Engineer: The target is a bacterial DUF1919 domain-containing protein: MKNKNFTIISNNCWGGRVYQRYGLPYTSPTIGLLLFADEYIKFVSNMKYYLSLDLEFIPKTESRYYEYYTEKDKYYPIGVLGDIEIVFLHYKSEDEAREKWNRRKQRINWNNLIVKFNDQNRATEEHIRAFDSLPYKNKLCFVAHPVEGTESTIQFTEFQNEKFVKNDITSYKRYINIDKYLNEHRD

The starting nanobody, numbered sequentially along its chain, is: QVQLVESGGGLVQAGGSLRLSCAASGYTPDILSMGWFRQAPGKEREGVAAMYLLVGFALYADSVKGRFTISRDKGKNTVYLQMDSLKPEDTATYYCAALVGGGGGRVKYQWGQGTQVTVSS

In silico complex, binder last:
């Protein structure tokens, strides 16, 4: 890989796995975490604003997604940036999540963003169309079902009989040459 | 400081419709979203609908999906709430709210004065 100076903004752990695949340092705050569709669209619609906010934390009883956490047998720090929530899936504590979020967001290369979404986590066609309309040059949206008239969507046809893409962490390799994509996309 | 002016409330029979409007005026900071919250007597204020203005993305409370539609004037800074198939449980004071950039690690809402919606059986 020749172009190593990119930032991936990701709604799930996919971005972190791409960094790991290439042995790259994380130049993105969206590592090892999850944003539900409503939260992610808010975030990427006003990214610099949300990144200027202090990361706070709430107990699961205060979350809009309380049911999600009651179905899990695991602790996750629940981050809050203004009116959006973030699930810190791979963090042991709020302090770890805060420290890594604050440090990694300083590494964003705003001139070489790749913004990635999918149809998981309560996403609807309206979310996918909103994402597709964002003014980012390099957008990827992984979907089980085609969304007519969109430019950022890539159908994962192995999931065409599912409600959504069940796994994009490894399956994306069958649908996109990520090495070529990362080497060709620039400012 | 942005100022919000709501209009369009009133009394309507169940199954009827109303259209609320909210206009933002004054000094024009970066308004990220505009929408409505509502509060019935003895209840907490709850979100109803919001429009994230950059891309026109709309969010709805589950209780109003399919019945309420938020829209905006293409000129910006005005949003409308079309409320169809109204039910008595929709009775509340409806407050326009704007999420305004400004920061400091806190959500910063500006609020209108509210407009009453009453749905009779």
């Amino acid at each position: 890989m020749k172009n190593k100076n990119f930032t991936i903004i990701s709604n799930n752990c996919w971005g972190g796995r791409v960094y790991q695949r290439y042995g790259l340092p994380y130049t993105s705050p969206t590592i090892g975490l999850l944003l539900f569709a409503d939260e992610y669209i808010k975030f990427v619609s006003n990214m610099k604003y949300y990144l200027s906010l202090d990361l706070e934390f709430i107990p699961k009883t205060e979350s809009r997604y309380y049911e999600y956490y009651t179905e899990k047998d695991k602790y996750y720090p629940i981050g809050v940036l203004g009116d959006i929530e973030i699930v810190f899936l791979h963090y042991k504590s709020e302090d770890e999540a805060r420290e890594k979020w604050n440090r990694r967001k300083q590494r964003i290369n705003w001139n070489n963003l790749i913004v990635k979404f999918n149809d998981q986590n309560r996403a609807t066609e309206e979310h996918i169309r909103a994402f597709d309309s964002l003014p980012y040059k390099n957008k990827l949206c992984f979907v089980a079902h085609p969304v007519e008239g969109t430019e950022s969507t890539i159908q994962f046809t192995e999931f065409q009989n599912e409600k959504f893409v069940k796994n994009d962490i490894t399956s994306y390799k069958r649908y996109i040459n990520i090495d070529k994509y990362l080497n060709e996309h620039r400012d | 400081q942005v100022q919000l002016v709501e209009s369009g409330g009133g009394l309507v029979q169940a199954g009827g419709s109303l259209r609320l409007s909210c206009a933002a005026s004054g000094y024009t900071p970066d308004i990220l979203s505009m929408g409505w919250f509502r509060q019935a007597p003895g209840k907490e204020r709850e979100g109803v609908a919001a429009m994230y203005l950059l891309v026109g993305f709309a969010l709805y409370a589950d209780s109003v999906k399919g019945r309420f539609t938020i829209s905006r004037d293409k000129g910006k800074n005005t949003v409308y709430l079309q409320m169809d198939s109204l039910k008595p449980e929709d009775t509340a004071t409806y407050y326009c709210a704007a999420l305004v950039g400004g920061g400091g690690g806190r959500v910063k809402y500006q609020w209108g004065q509210g407009t009453q919606v009453t749905v009779s059986s």

Analyst: All structures and binding outcomes here are computed predictions, with no experiment behind them.

Engineer: With the starting nanobody as the reference, does Phe57Leu in CDR2 leave binding intact?

Analyst: No, it is predicted to impair binding. Phe57 rests against the target's helical residues Ile41, His127 and Ala130, whereas the leucine candidate has no reliable pose. The smaller side chain may cover this patch less well in the starting design.

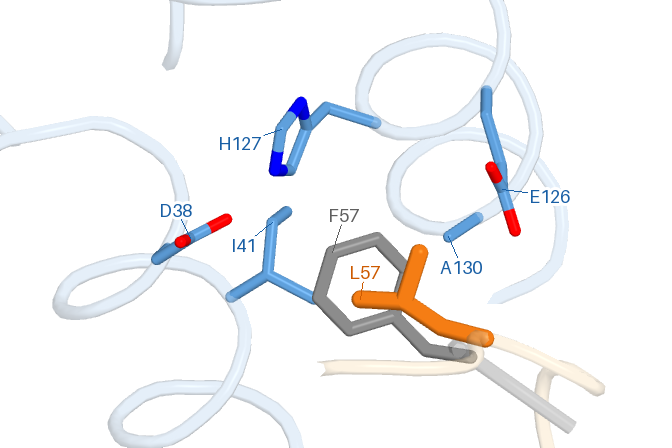
Phe57Leu near the target's Ile41, His127 and Ala130, with the old side chain gray, the new one orange and target residues blue. These views use one predicted model apiece and draw its polar contacts as dashes; only those that persist from model to model count as bonds in the text.

Engineer: Summarise the predicted binding consequence of Phe57Tyr.

Analyst: Reduced binding, with no dependable placement on the target. Tyrosine keeps the ring but adds a hydroxyl, which may be hard to accommodate beside the target's nonpolar Ile41 and Ala130.

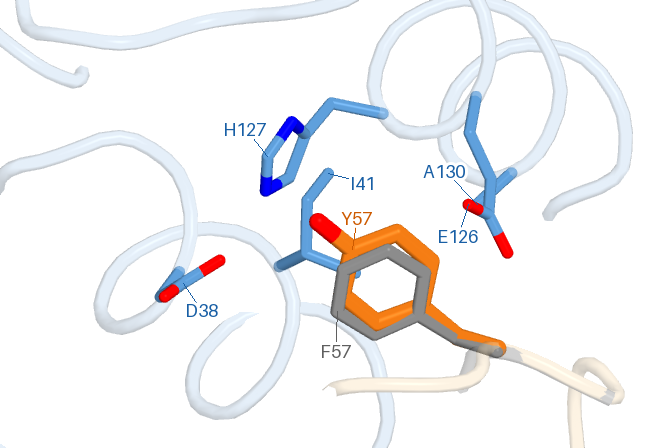
Phe57Tyr overlaid on the reference pose, near target residues Ile41, His127 and Ala130.

Engineer: Does Val107Asp in CDR3 make the binder less effective?

Analyst: Yes, less effective by prediction. Val107 lies against Gly82 in a target loop, while the aspartate candidate's position is uncertain. Its negative charge could be repelled by the target's neighbouring Asp83.

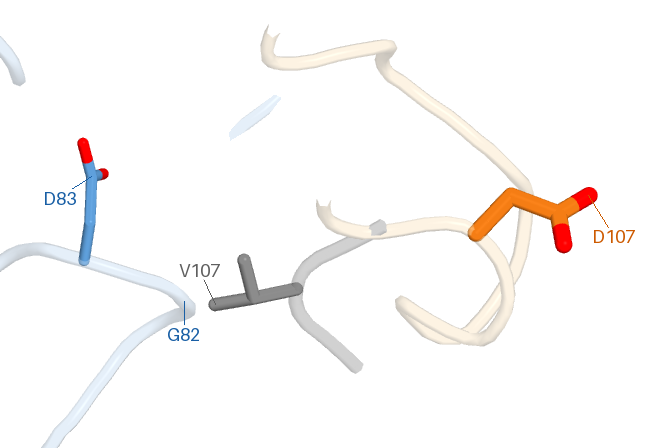
Val107Asp overlaid on the reference pose, beside the target's Gly82 and Asp83.

Engineer: Does binding survive Tyr52Lys in CDR2?

Analyst: It is expected to weaken. Tyr52 leans on the target's Lys42 and hydrogen-bonds to its Asp83. Lysine might in principle pair with Asp83, but no convincing pose emerges, perhaps because it brings a positive charge close to Lys42.

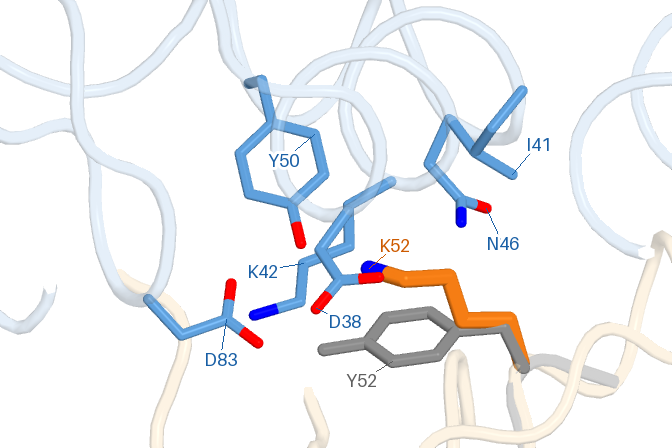
Tyr52Lys overlaid on the reference pose, with target residues including Lys42 and Asp83.

Engineer: What is the predicted consequence of Gly101Ser in CDR3?

Analyst: Reduced binding. Gly101 only grazes the target's Tyr49, and the serine candidate cannot be placed with confidence. So faint a contact explains little, though the loop may need glycine's backbone freedom.

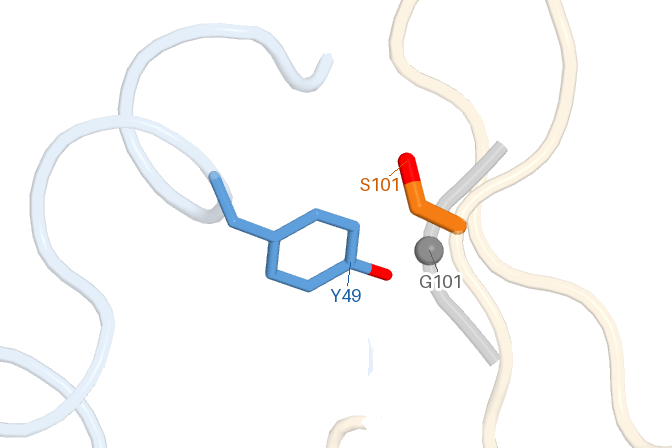
Gly101Ser beside the target's Tyr49.

Engineer: Does Val107Gly render the binder less effective?

Analyst: No, it is predicted to be more effective, and this candidate becomes the reference. Valine's packing against the target's Gly82 gives way to glancing contacts with its Tyr49 and Leu53. Those hardly account for the gain, but removing the branched side chain may let CDR3 settle more comfortably.

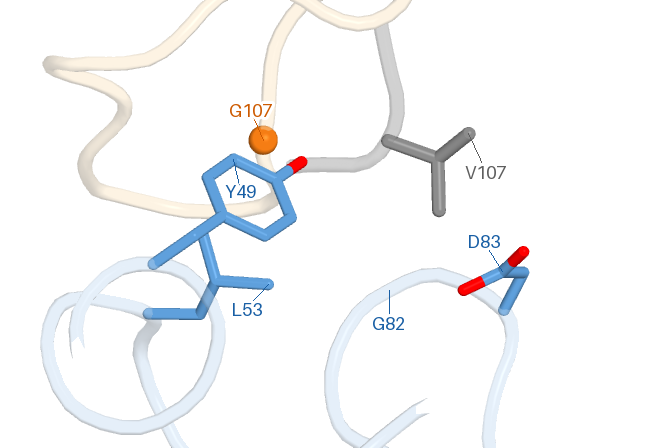
Val107Gly with the target's Tyr49, Leu53, Gly82 and Asp83.

Engineer: With Gly107 in place, does Gly105Ala in CDR3 leave binding intact?

Analyst: No, modelled binding falls sharply. Gly105 makes a backbone-to-backbone hydrogen bond with Asp54 in a target loop, and the alanine candidate has no trustworthy pose. Alanine can make the same bond in principle, so a change in loop shape is one possible cause.

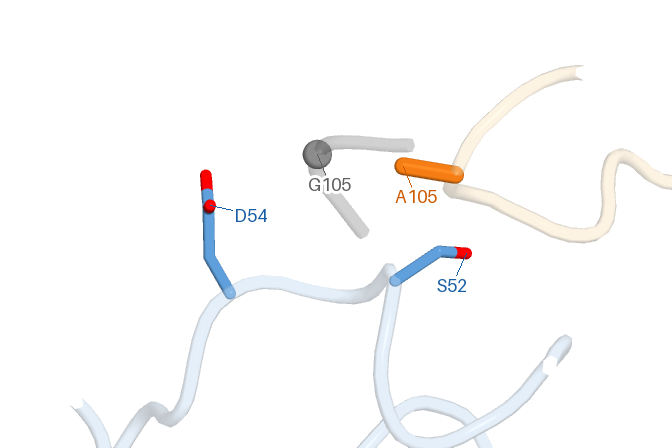
Gly105Ala overlaid on the reference pose, near the target's Ser52 and Asp54.

Engineer: Summarise the prediction for Phe57Tyr on this reference.

Analyst: Greatly reduced binding. Phe57 now sits against the target's Ile41, Glu126 and His127, and tyrosine again leaves the placement unresolved. The hydroxyl seems unwelcome in either background.

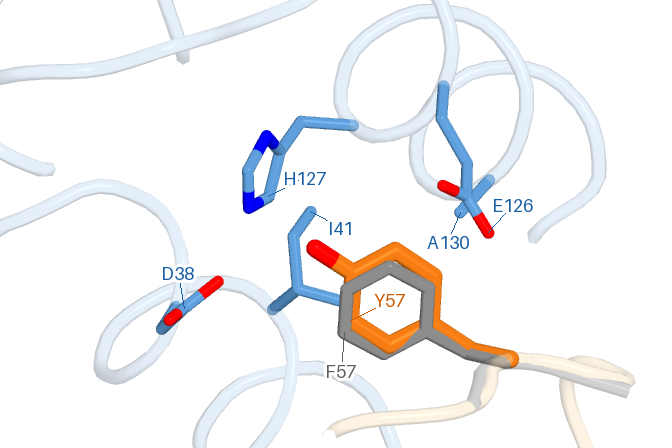
Phe57Tyr overlaid on the reference pose, near the target's Ile41, Glu126 and His127.

Engineer: And does Phe57Leu make this reference less effective?

Analyst: No, it is predicted to be about equally effective. Leucine keeps the contacts with the target's Ile41, Glu126 and His127, and the binder's Val55 gains packing against target Ala130. A nonpolar side chain without a ring can evidently serve here, although it fell short in the starting design. With no clear gain, Phe57 stays.

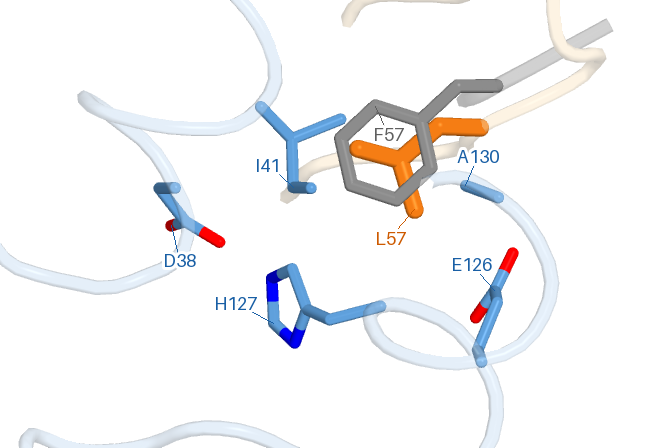
Phe57Leu with the target's Ile41, Glu126, His127 and Ala130.

Engineer: Does Tyr52Ile leave binding intact?

Analyst: Yes, and it greatly improves predicted binding, so it joins the reference. Tyr52 packs against the target's Lys42 and hydrogen-bonds to its Tyr50 and Asp83. Isoleucine gives up those bonds, keeps Lys42 and reaches Ile41, while the binder's Val55 picks up target Ala130. A compact nonpolar fit against the helix appears to be worth more than the hydroxyl's bonds.

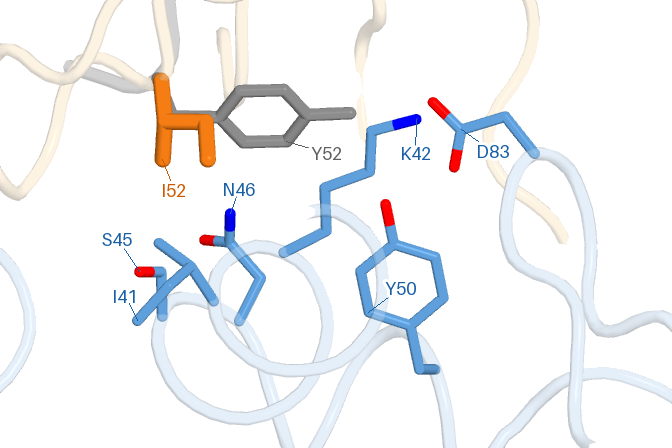
Tyr52Ile with target residues including Ile41, Lys42, Tyr50 and Asp83.

Engineer: Now that the reference carries Ile52 and Gly107, what is expected of Leu54Tyr in CDR2?

Analyst: Much weaker binding. Leu54 rests on the target's helical Ser45, and no credible pose is found with tyrosine. The rigid ring may be too bulky for the space between Ser45 and the target loop carrying Leu134 and Pro135.

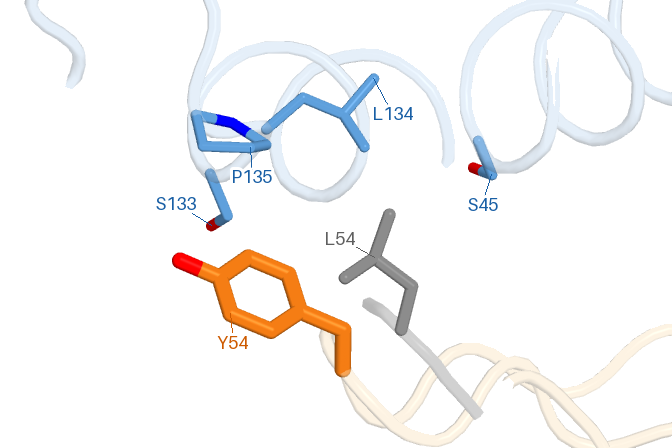
Leu54Tyr with the target's Ser45, Ser133, Leu134 and Pro135.

Engineer: Does Leu32Tyr in CDR1 render the binder less effective?

Analyst: Yes, far less effective in the prediction. Leu32 nestles against the target's Asn46 and Tyr49, whereas tyrosine keeps only Asn46. The larger side chain probably cannot reproduce leucine's fit against the Tyr49 ring.

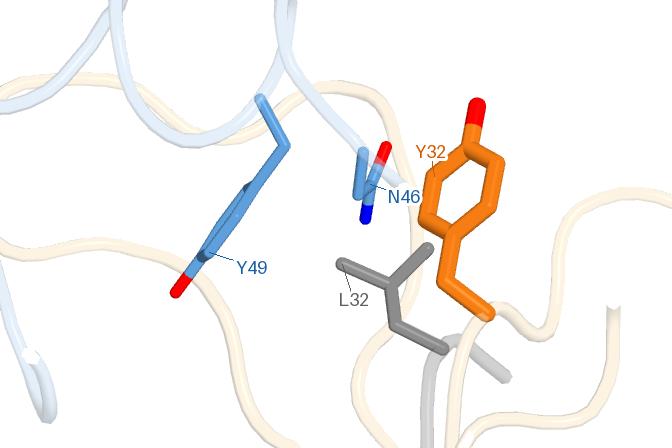
Leu32Tyr beside the target's Asn46 and Tyr49.

Engineer: Does Leu32Gln preserve binding?

Analyst: No, it is predicted to impair binding severely, leaving no reliable pose. Glutamine is closer to leucine in size, but its polar amide is presumably a poor replacement against the target's Tyr49. Together with the tyrosine result, this suggests that both shape and nonpolar character matter.

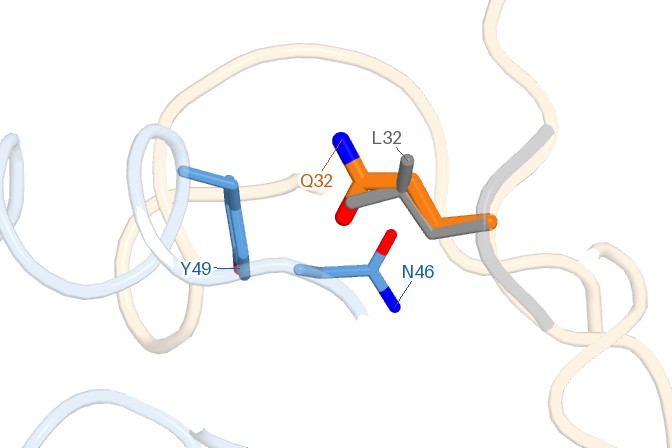
Leu32Gln overlaid on the reference pose, beside the target's Asn46 and Tyr49.

Engineer: Summarise the binding consequence of Gly105Ser.

Analyst: Essentially unaltered predicted binding. In this reference, the backbone of Gly105 hydrogen-bonds to the target's Ser52. Serine keeps that bond, and the binder's Arg106 gains a salt bridge with target Asp54, without a clear overall benefit. Gly105 stays, but alanine's earlier result cannot simply mean that no side chain fits.

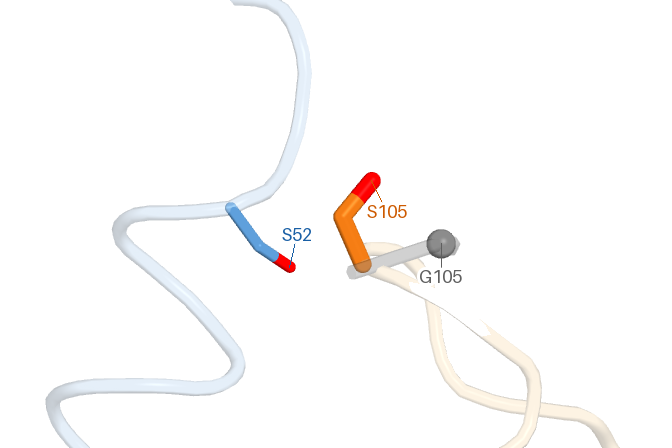
Gly105Ser beside the target's Ser52.

Engineer: Does Leu54Gln make the binder less effective?

Analyst: No, it is modelled as more effective and enters the reference. Leucine's packing on the target's Ser45 is replaced by light contacts with Ser45, Asn46, Leu134 and Pro135. Elsewhere, the binder's Tyr109 gains a hydrogen bond to target Asp83. A flexible polar chain may suit this partly polar spot better than leucine or a bulky ring, though the gain could also be indirect.

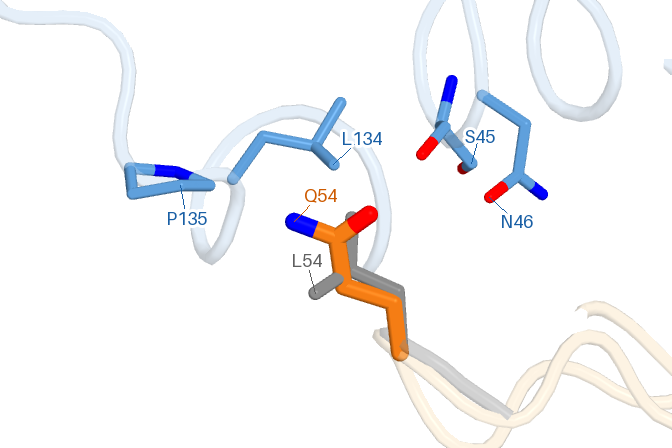
Leu54Gln with the target's Ser45, Asn46, Leu134 and Pro135.

Engineer: With Gln54 added, does Gly105Ala leave binding intact?

Analyst: No, predicted binding again drops steeply. The backbone hydrogen bond from Gly105 to the target's Asp54 is lost, and alanine merely brushes target Ser52, Leu53 and Asp54. The binder's Tyr109 also loses its bond to target Asp83, suggesting a wider shift of CDR3. The contacts do not show why serine is tolerated in the previous reference while alanine fares so poorly.

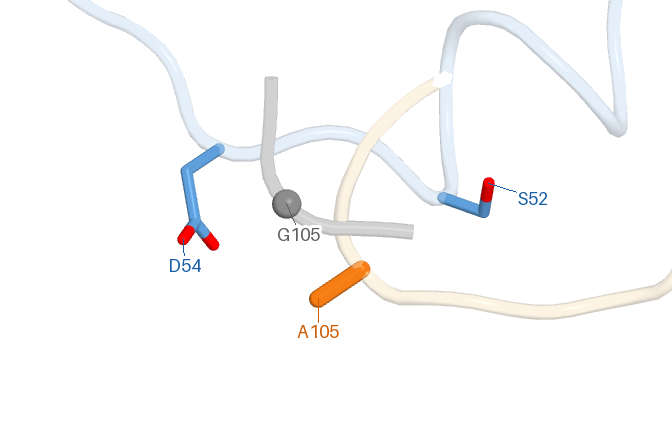
Gly105Ala near the target's Ser52 and Asp54.

Engineer: Which design comes out best overall?

Analyst: The one carrying Val107Gly, Tyr52Ile and Leu54Gln. It has a confidently modelled interface and is predicted to bind far better than the start. Its sequence is: QVQLVESGGGLVQAGGSLRLSCAASGYTPDILSMGWFRQAPGKEREGVAAMILQVGFALYADSVKGRFTISRDKGKNTVYLQMDSLKPEDTATYYCAALVGGGGGRGKYQWGQGTQVTVSS

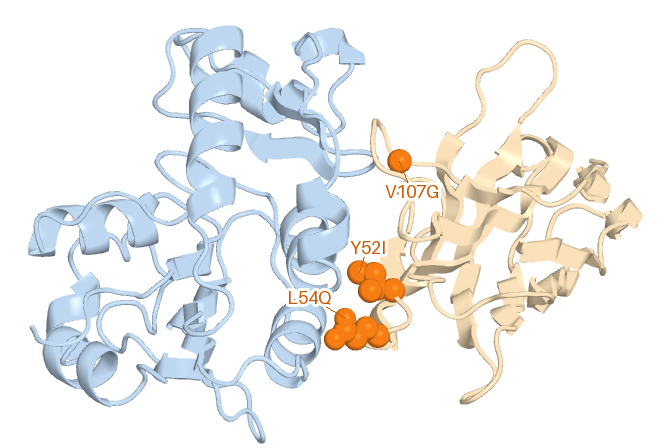
The whole final complex, with the target pale blue, the binder pale orange and side chains that differ from the start as orange spheres.

Engineer: What does this target want from a binder?

Analyst: The predictions favor nonpolar CDR2 side chains against its helical surface. The binder's Ile52 covers target Ile41 and Lys42, Val55 meets Ala130 and Leu134, and Leu59 lies on Asp38 and Lys42. Phe57 spans target Ile41, Glu126, His127 and Ala130, with leucine matching it in only one background. At binder position 54, flexible, polar glutamine is preferred. The binder's Leu32 packs against target Asn46 and Tyr49, with Leu99 also meeting Tyr49.

In CDR3, the predictions favor glycine at 101 and 107, and glycine or possibly serine at 105. This loop supplies the polar links: Gly105's backbone bonds to target Asp54, Arg106 forms a salt bridge with Glu56, and Tyr109 hydrogen-bonds to Asp83. The roles of binder positions 55, 59, 99, 106 and 109 rest on modelled contacts alone, since none is varied.

The predictions argue against tyrosine at binder positions 32, 54 and 57, glutamine at 32, lysine at 52, serine at 101, alanine at 105 and aspartate at 107.